# Antibody Fv variants against a DUF2922 domain-containing protein

The target was a DUF2922 domain-containing protein from Bacillota: MSKSLVMSFFNEQGKKTSIKVENVKEGITDLEVKNAMTAIIAKNVFTSKSGDLKSIDAAHILDSSTTELQVK

The starting Fv, numbered sequentially along its heavy (H:) and light (L:) chains, was: VH: QVQLVQSGAEVKKPGASVKVSCKASGYTFFLSEINWVRQAPGQGLEWMGWIFPIFGSTDYAQKVQGRVTMTADTSTSTAYMDLRSLRSDDTAVYYCARALLTEDGDIMYVWGQGTTVTVSS VL: DIVMTQTPLSLSVTPGQPASISCKSSQSIPSSNPYNSLYWYLQKPGQPPQLLIYEISKRASGVPDRFSGSGSGTDFTLKISRVEAEDVGIYYCMQSKGSTYTFGQGTKVEIK

All structures and binding effects described here were predicted by computation, and none was measured.

## Glutamate in place of H:Ile54, threonine in place of L:Ser37, leucine in place of L:Tyr101

These mutations were predicted to weaken binding relative to the starting Fv, which remained the parent sequence. In CDR-H2, H:Ile54 had packed against target Val21, which glutamate only grazed. In CDR-L3, leucine could not replace the tyrosine's hydrogen bond to target Lys43. H:Thr28 also lost its hydrogen bonds to target Glu32. These losses, and a charge beside a hydrophobic residue, probably outweighed some new packing elsewhere.

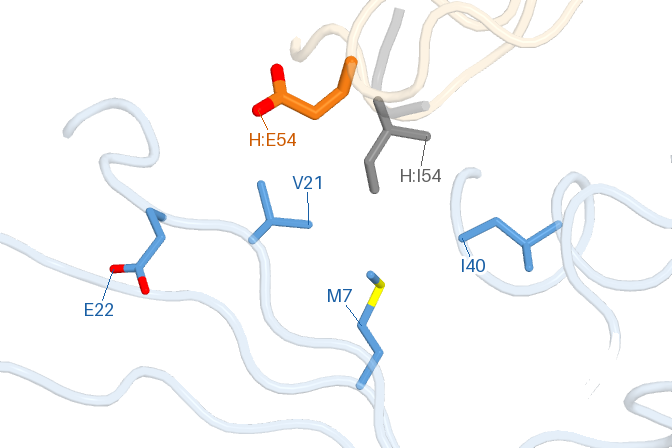
Glutamate (orange) in place of H:Ile54 (gray), with target Met7, Val21, Glu22 and Ile40 in blue. Only one of the repeated predictions is pictured each time, with dashes for its possible hydrogen bonds; some don't hold up in repeat predictions, and the text doesn't count them.

## Tyrosine in place of H:Thr102, alanine in place of L:Tyr35

This pair came out behind the parent sequence in the prediction and was dropped. The CDR-L1 tyrosine had covered Thr38, Ala39, Ala42 and Lys43 on a target helix, whereas alanine reached only Ala42, presumably leaving useful surface bare. In CDR-H3, tyrosine made less contact with target Leu31 than the smaller threonine had.

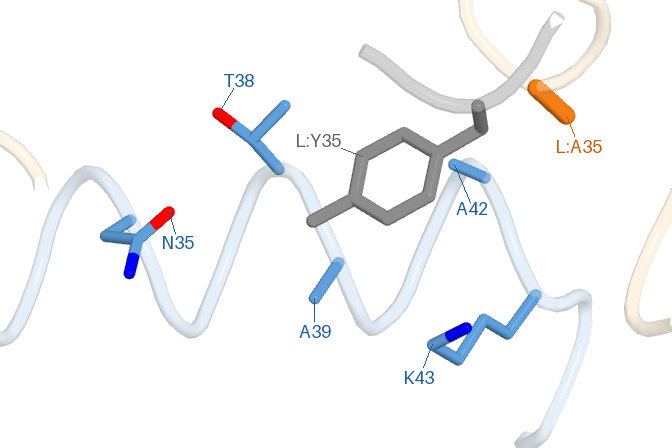
Alanine in place of L:Tyr35, near target Thr38, Ala39, Ala42 and Lys43.

## Phenylalanine in place of H:Leu101, leucine in place of H:Asp106

Together, these CDR-H3 mutations were predicted to improve binding, and both entered the parent sequence. H:Leu101 had only brushed target Asn35, while the broader aromatic ring rested against it, a plausible source of the gain. Position H:106 had no stable target contact before or after, although an indirect contribution remained possible.

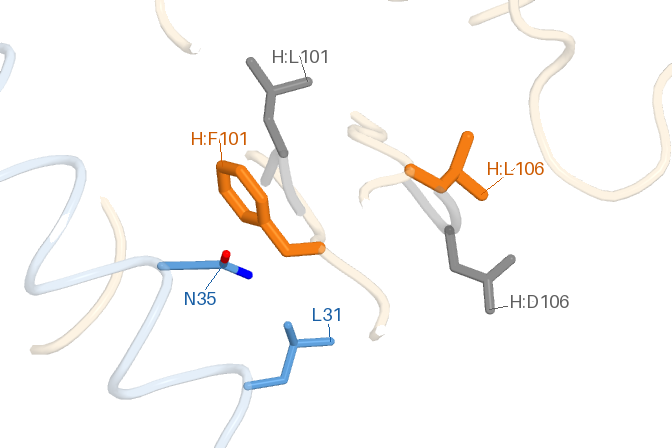
Phenylalanine in place of H:Leu101 and leucine in place of H:Asp106, near target Leu31 and Asn35, with the old binder overlaid on the new pose.

## Glutamine in place of H:Arg98, alanine in place of H:Glu103, leucine in place of L:Tyr35

The predicted effect was negative, so the parent sequence stood. Leucine at L:35 retained contact with target Ala42 but lost Thr38, suggesting that hydrophobicity could not substitute for the ring's reach. Neither CDR-H3 position engaged the target consistently in the parent sequence or the variant.

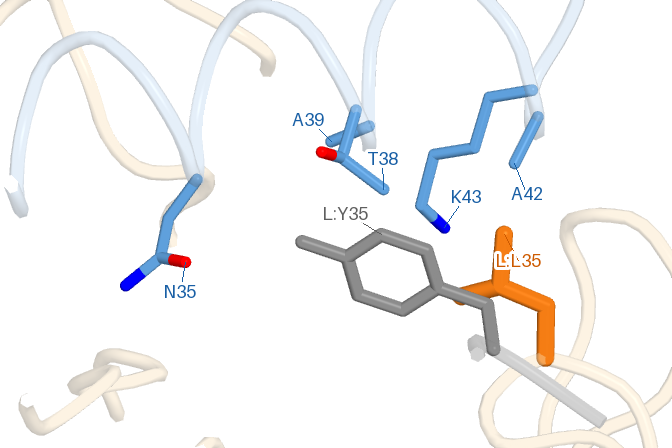
Leucine in place of L:Tyr35, near target Thr38 and Ala42.

## Alanine in place of H:Thr28, glutamate in place of H:Phe55, asparagine in place of H:Phe101

This combination was predicted to impair binding severely and was discarded. In CDR-H2, H:Phe55 had covered a hydrophobic patch of target Ile19, Ile40, Val45 and Phe46. Glutamate, whose charge is costly to bury, kept only Phe46. In CDR-H1, alanine gave up the hydrogen bonds to target Glu32. Either loss could have mattered, whereas asparagine at H:101 still lay against target Asn35.

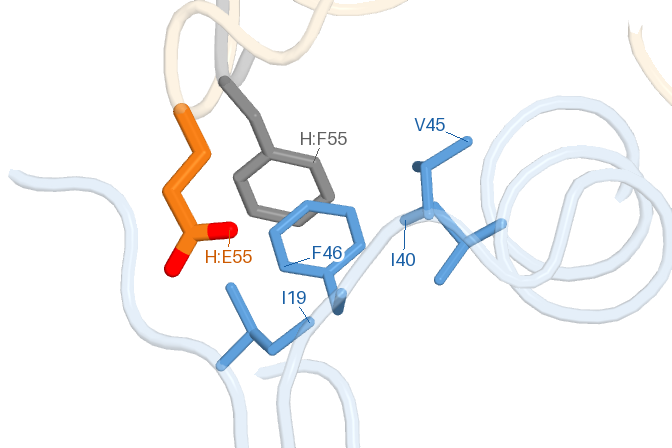
Glutamate in place of H:Phe55, near target Ile19, Ile40, Val45 and Phe46.

## Isoleucine in place of H:Leu31, tyrosine in place of H:Phe52, valine in place of H:Phe55

The variant came out far behind in the prediction and was not kept. Valine, apparently too short to span the hydrophobic patch, lost target Val45 and Phe46. The CDR-H1 isoleucine lost target Val33, and nearby H:Thr28 lost its backbone hydrogen bond to target Glu32. Tyrosine at H:52 gained a hydrogen bond to the backbone of target Ala36, but its own effect could not be separated.

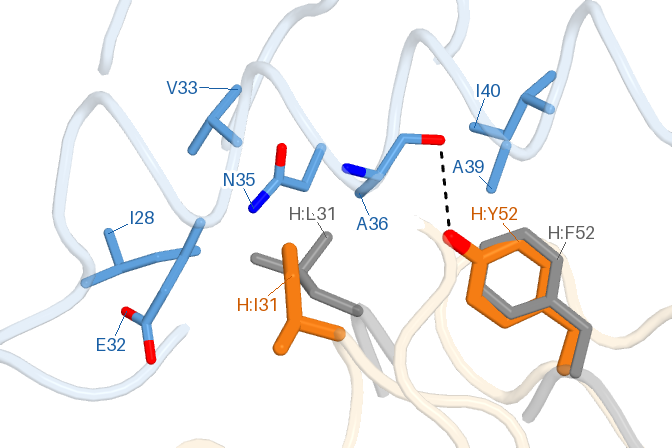
Isoleucine in place of H:Leu31 and tyrosine in place of H:Phe52, near target Glu32, Val33, Ala36, Ala39 and Ile40.

## Tyrosine in place of H:Phe30, arginine in place of H:Phe52

These mutations were predicted to be highly damaging and were dropped. H:Phe30 had nestled against target Leu5, Val21, Val24 and Ile28, and H:Phe52 against target Ala36, Ala39 and Ile40. The variant could not be placed reliably on the target, so its contacts were unknown. A hydroxyl and a positive charge may have suited these nonpolar surfaces poorly.

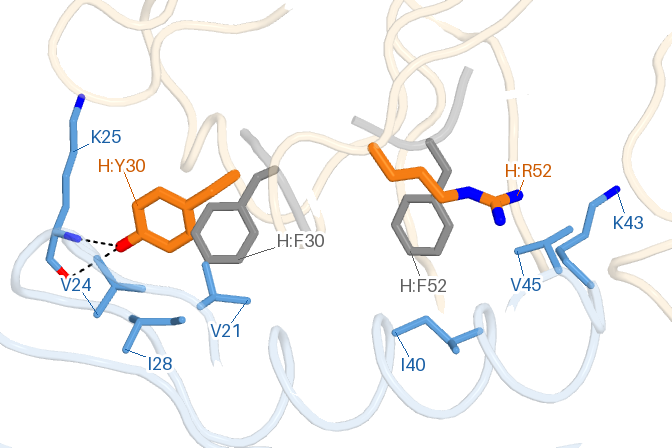
Tyrosine in place of H:Phe30 and arginine in place of H:Phe52, with target Val21, Val24, Ile28 and Ile40.

## Tyrosines in place of H:Glu33 and H:Glu103

The two tyrosines were predicted to weaken binding greatly, and neither was retained. In CDR-H1, H:Glu33 had formed a salt bridge with target Lys43, while H:Glu103 had no stable partner. Removing that charge pair was a likely cause, but the modelled complex was too uncertain to show new contacts.

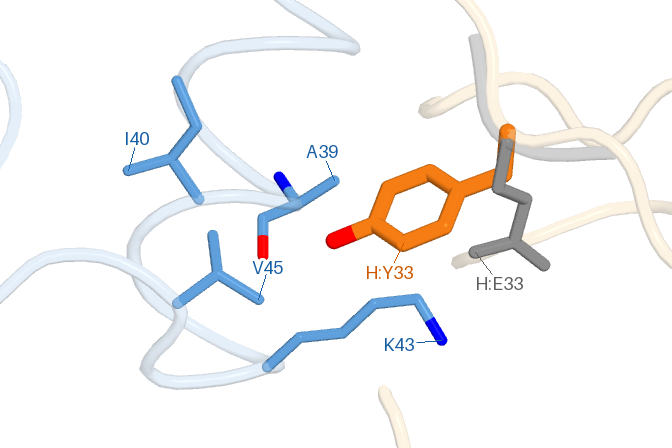
Tyrosine in place of H:Glu33, overlaid on the earlier pose near target Ala39, Ile40, Lys43 and Val45.

## Tryptophan in place of H:Phe55, tyrosine in place of H:Phe101

The predicted effect of these larger aromatics was strongly negative, leaving the parent sequence unchanged. Tryptophan lost target Val45 and Phe46, and H:Phe52 slipped off target Ala39. Tyrosine at H:101 traded target Asn35 for Thr38, Ala39, Ala42 and Lys43, hydrogen bonding to the lysine. A poor fit at H:55 may have outweighed that wider contact.

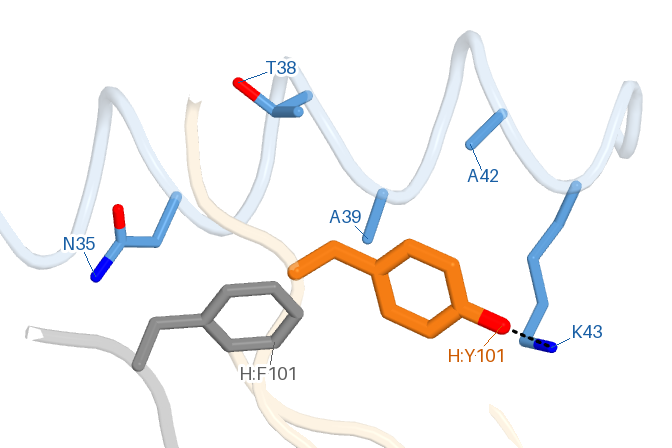
Tyrosine in place of H:Phe101, near target Asn35, Thr38, Ala39, Ala42 and Lys43, with the old binder overlaid on the new pose.

## Leucine in place of H:Ile54, phenylalanine in place of H:Ser57, tyrosine in place of L:Asn33

This set fell far behind in the prediction and was discarded. Leucine preserved the contact with target Val21. The new phenylalanine reached target Val45 and Phe46, and the new tyrosine reached target Thr38. However, H:Trp50 and H:Phe55 lost Val45, and L:Tyr35 lost Thr38, suggesting that the added rings displaced better-placed neighbours.

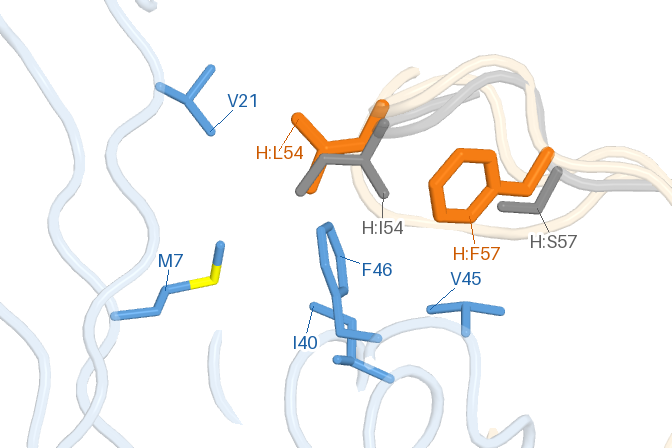
Leucine in place of H:Ile54 and phenylalanine in place of H:Ser57, near target Val21, Val45 and Phe46.

## Aspartate in place of L:Asn33, threonine in place of L:Ser37

This CDR-L1 pair was predicted to be tolerated, with essentially no change, and was not carried forward. Consistent with that, neither position made lasting contact with the target before or after mutation.

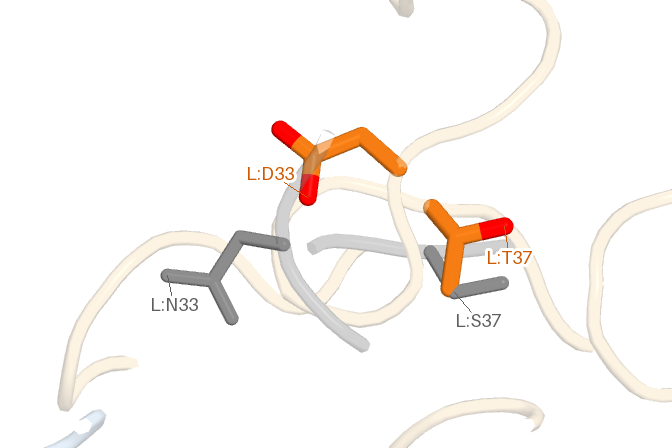
Aspartate in place of L:Asn33 and threonine in place of L:Ser37, with the old binder overlaid on the new pose and no target residue close enough to draw.

## Leucine in place of H:Ile54, aspartate in place of H:Tyr109, asparagine in place of L:Lys58

These mutations were predicted to strengthen binding, and all three joined the parent sequence. Leucine sat against target Val21 as isoleucine had, while H:109 in CDR-H3 and L:58 in CDR-L2 remained without stable target contacts. The contacts did not explain the gain.

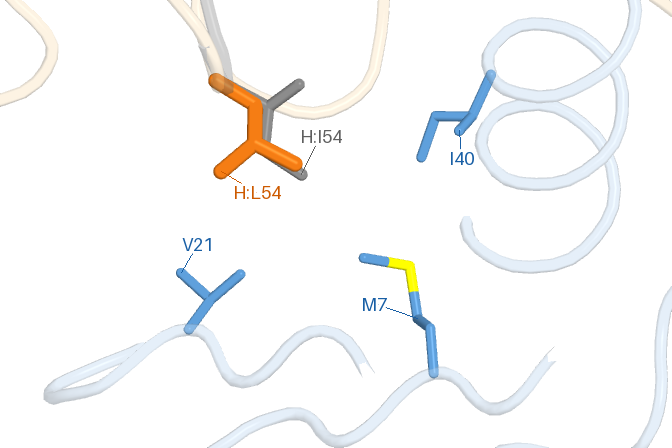
Leucine in place of H:Ile54, near target Met7, Val21 and Ile40.

## Threonine in place of H:Ser57, aspartate in place of H:Glu103

The variant came out about level in the prediction, so the parent sequence was retained. Threonine met target Val45 as serine had. In this parent sequence, H:Glu103 packed against target Lys34 and formed a salt bridge with it, and the shorter aspartate kept the bridge alone. Both conservative mutations seemed to preserve the relevant chemistry.

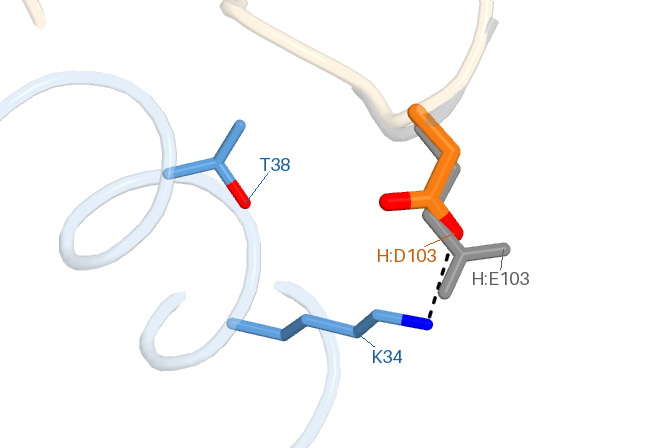
Aspartate in place of H:Glu103, near target Lys34 and Thr38.

## Alanine in place of H:Ser32, phenylalanine in place of L:Ser99

This pair was predicted to be advantageous and became part of the parent sequence. The CDR-L3 serine had scarcely reached target Lys43, whereas phenylalanine lay against both Ala42 and Lys43. A ring can cover an alanine methyl and the hydrocarbon stem of a lysine, which may account for the gain. Position H:32 had no consistent target contact, though it could have contributed indirectly.

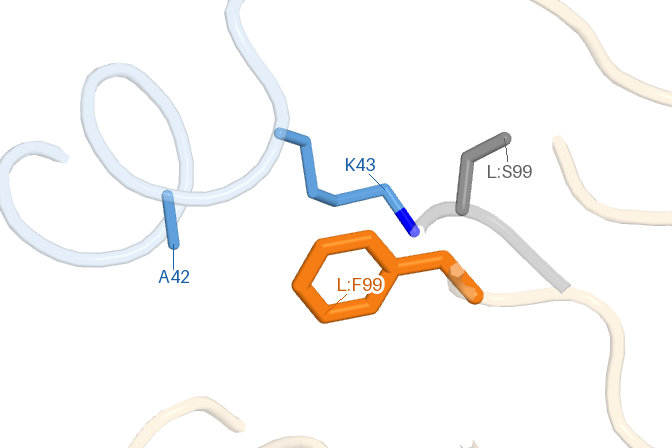
Phenylalanine in place of L:Ser99, near target Ala42 and Lys43.

## Aspartate in place of H:Glu33, leucine in place of H:Phe101, serine in place of L:Phe99

The combination was predicted to impair binding and was dropped. In this parent sequence, H:Phe101 covered target Thr38, Ala39, Ala42 and Lys43, sharing the last two with L:Phe99. The restored leucine and serine only skimmed that helix. Aspartate kept the salt bridge to target Lys43, making the missing rings the likelier cause.

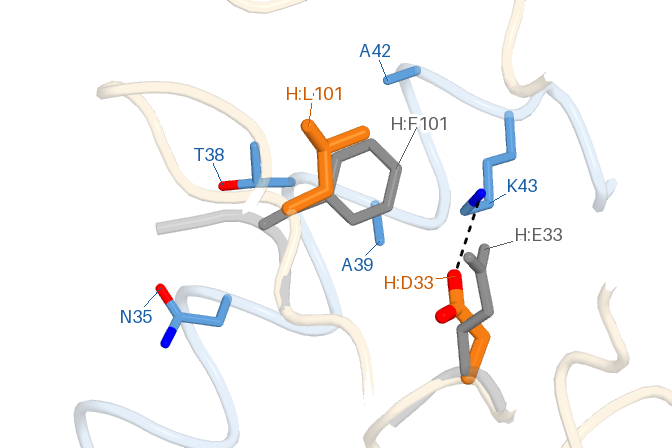
Leucine in place of H:Phe101 and aspartate in place of H:Glu33, near target Thr38, Ala39, Ala42 and Lys43.

## The resulting sequence

The best design carried H:Ala32, H:Leu54, H:Phe101, H:Leu106, H:Asp109, L:Asn58 and L:Phe99. It came out far ahead of the starting Fv in the prediction, with a confidently modelled interface.

Its sequence was: VH: QVQLVQSGAEVKKPGASVKVSCKASGYTFFLAEINWVRQAPGQGLEWMGWIFPLFGSTDYAQKVQGRVTMTADTSTSTAYMDLRSLRSDDTAVYYCARALFTEDGLIMDVWGQGTTVTVSS VL: DIVMTQTPLSLSVTPGQPASISCKSSQSIPSSNPYNSLYWYLQKPGQPPQLLIYEISNRASGVPDRFSGSGSGTDFTLKISRVEAEDVGIYYCMQSKGFTYTFGQGTKVEIK

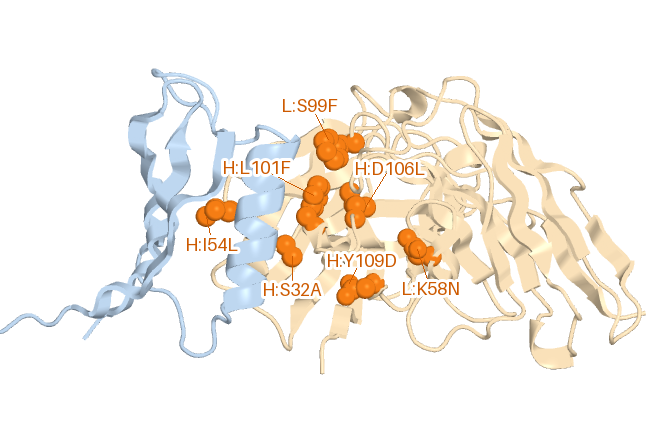
The whole final complex, with the target pale blue, the binder pale orange and side chains that differ from the start as orange spheres.

## What the predictions favored

The predictions favored well-fitted nonpolar side chains on the target's hydrophobic surface: H:Phe30 on Leu5, Val21 and Val24; H:Leu31 on Val33 and Ala36; H:Phe52 on Ala39 and Ile40; H:Leu54 on Val21; and H:Phe55 across Ile19, Ile40, Val45 and Phe46. Aromatic rings at H:101, L:35 and L:99 suited the target helix from Thr38 to Lys43.

The favored polar contacts were hydrogen bonds from H:Thr28 to target Glu32, and an acidic residue at H:33 together with L:Tyr101 to hold target Lys43.

Variants fared worse in the predictions when they put charge on the hydrophobic surface, resized H:Phe55, shortened L:Tyr35, removed those polar partners or crowded existing contacts with rings at H:57 and L:33. Because every variant combined mutations, these preferences for individual positions remained inferences.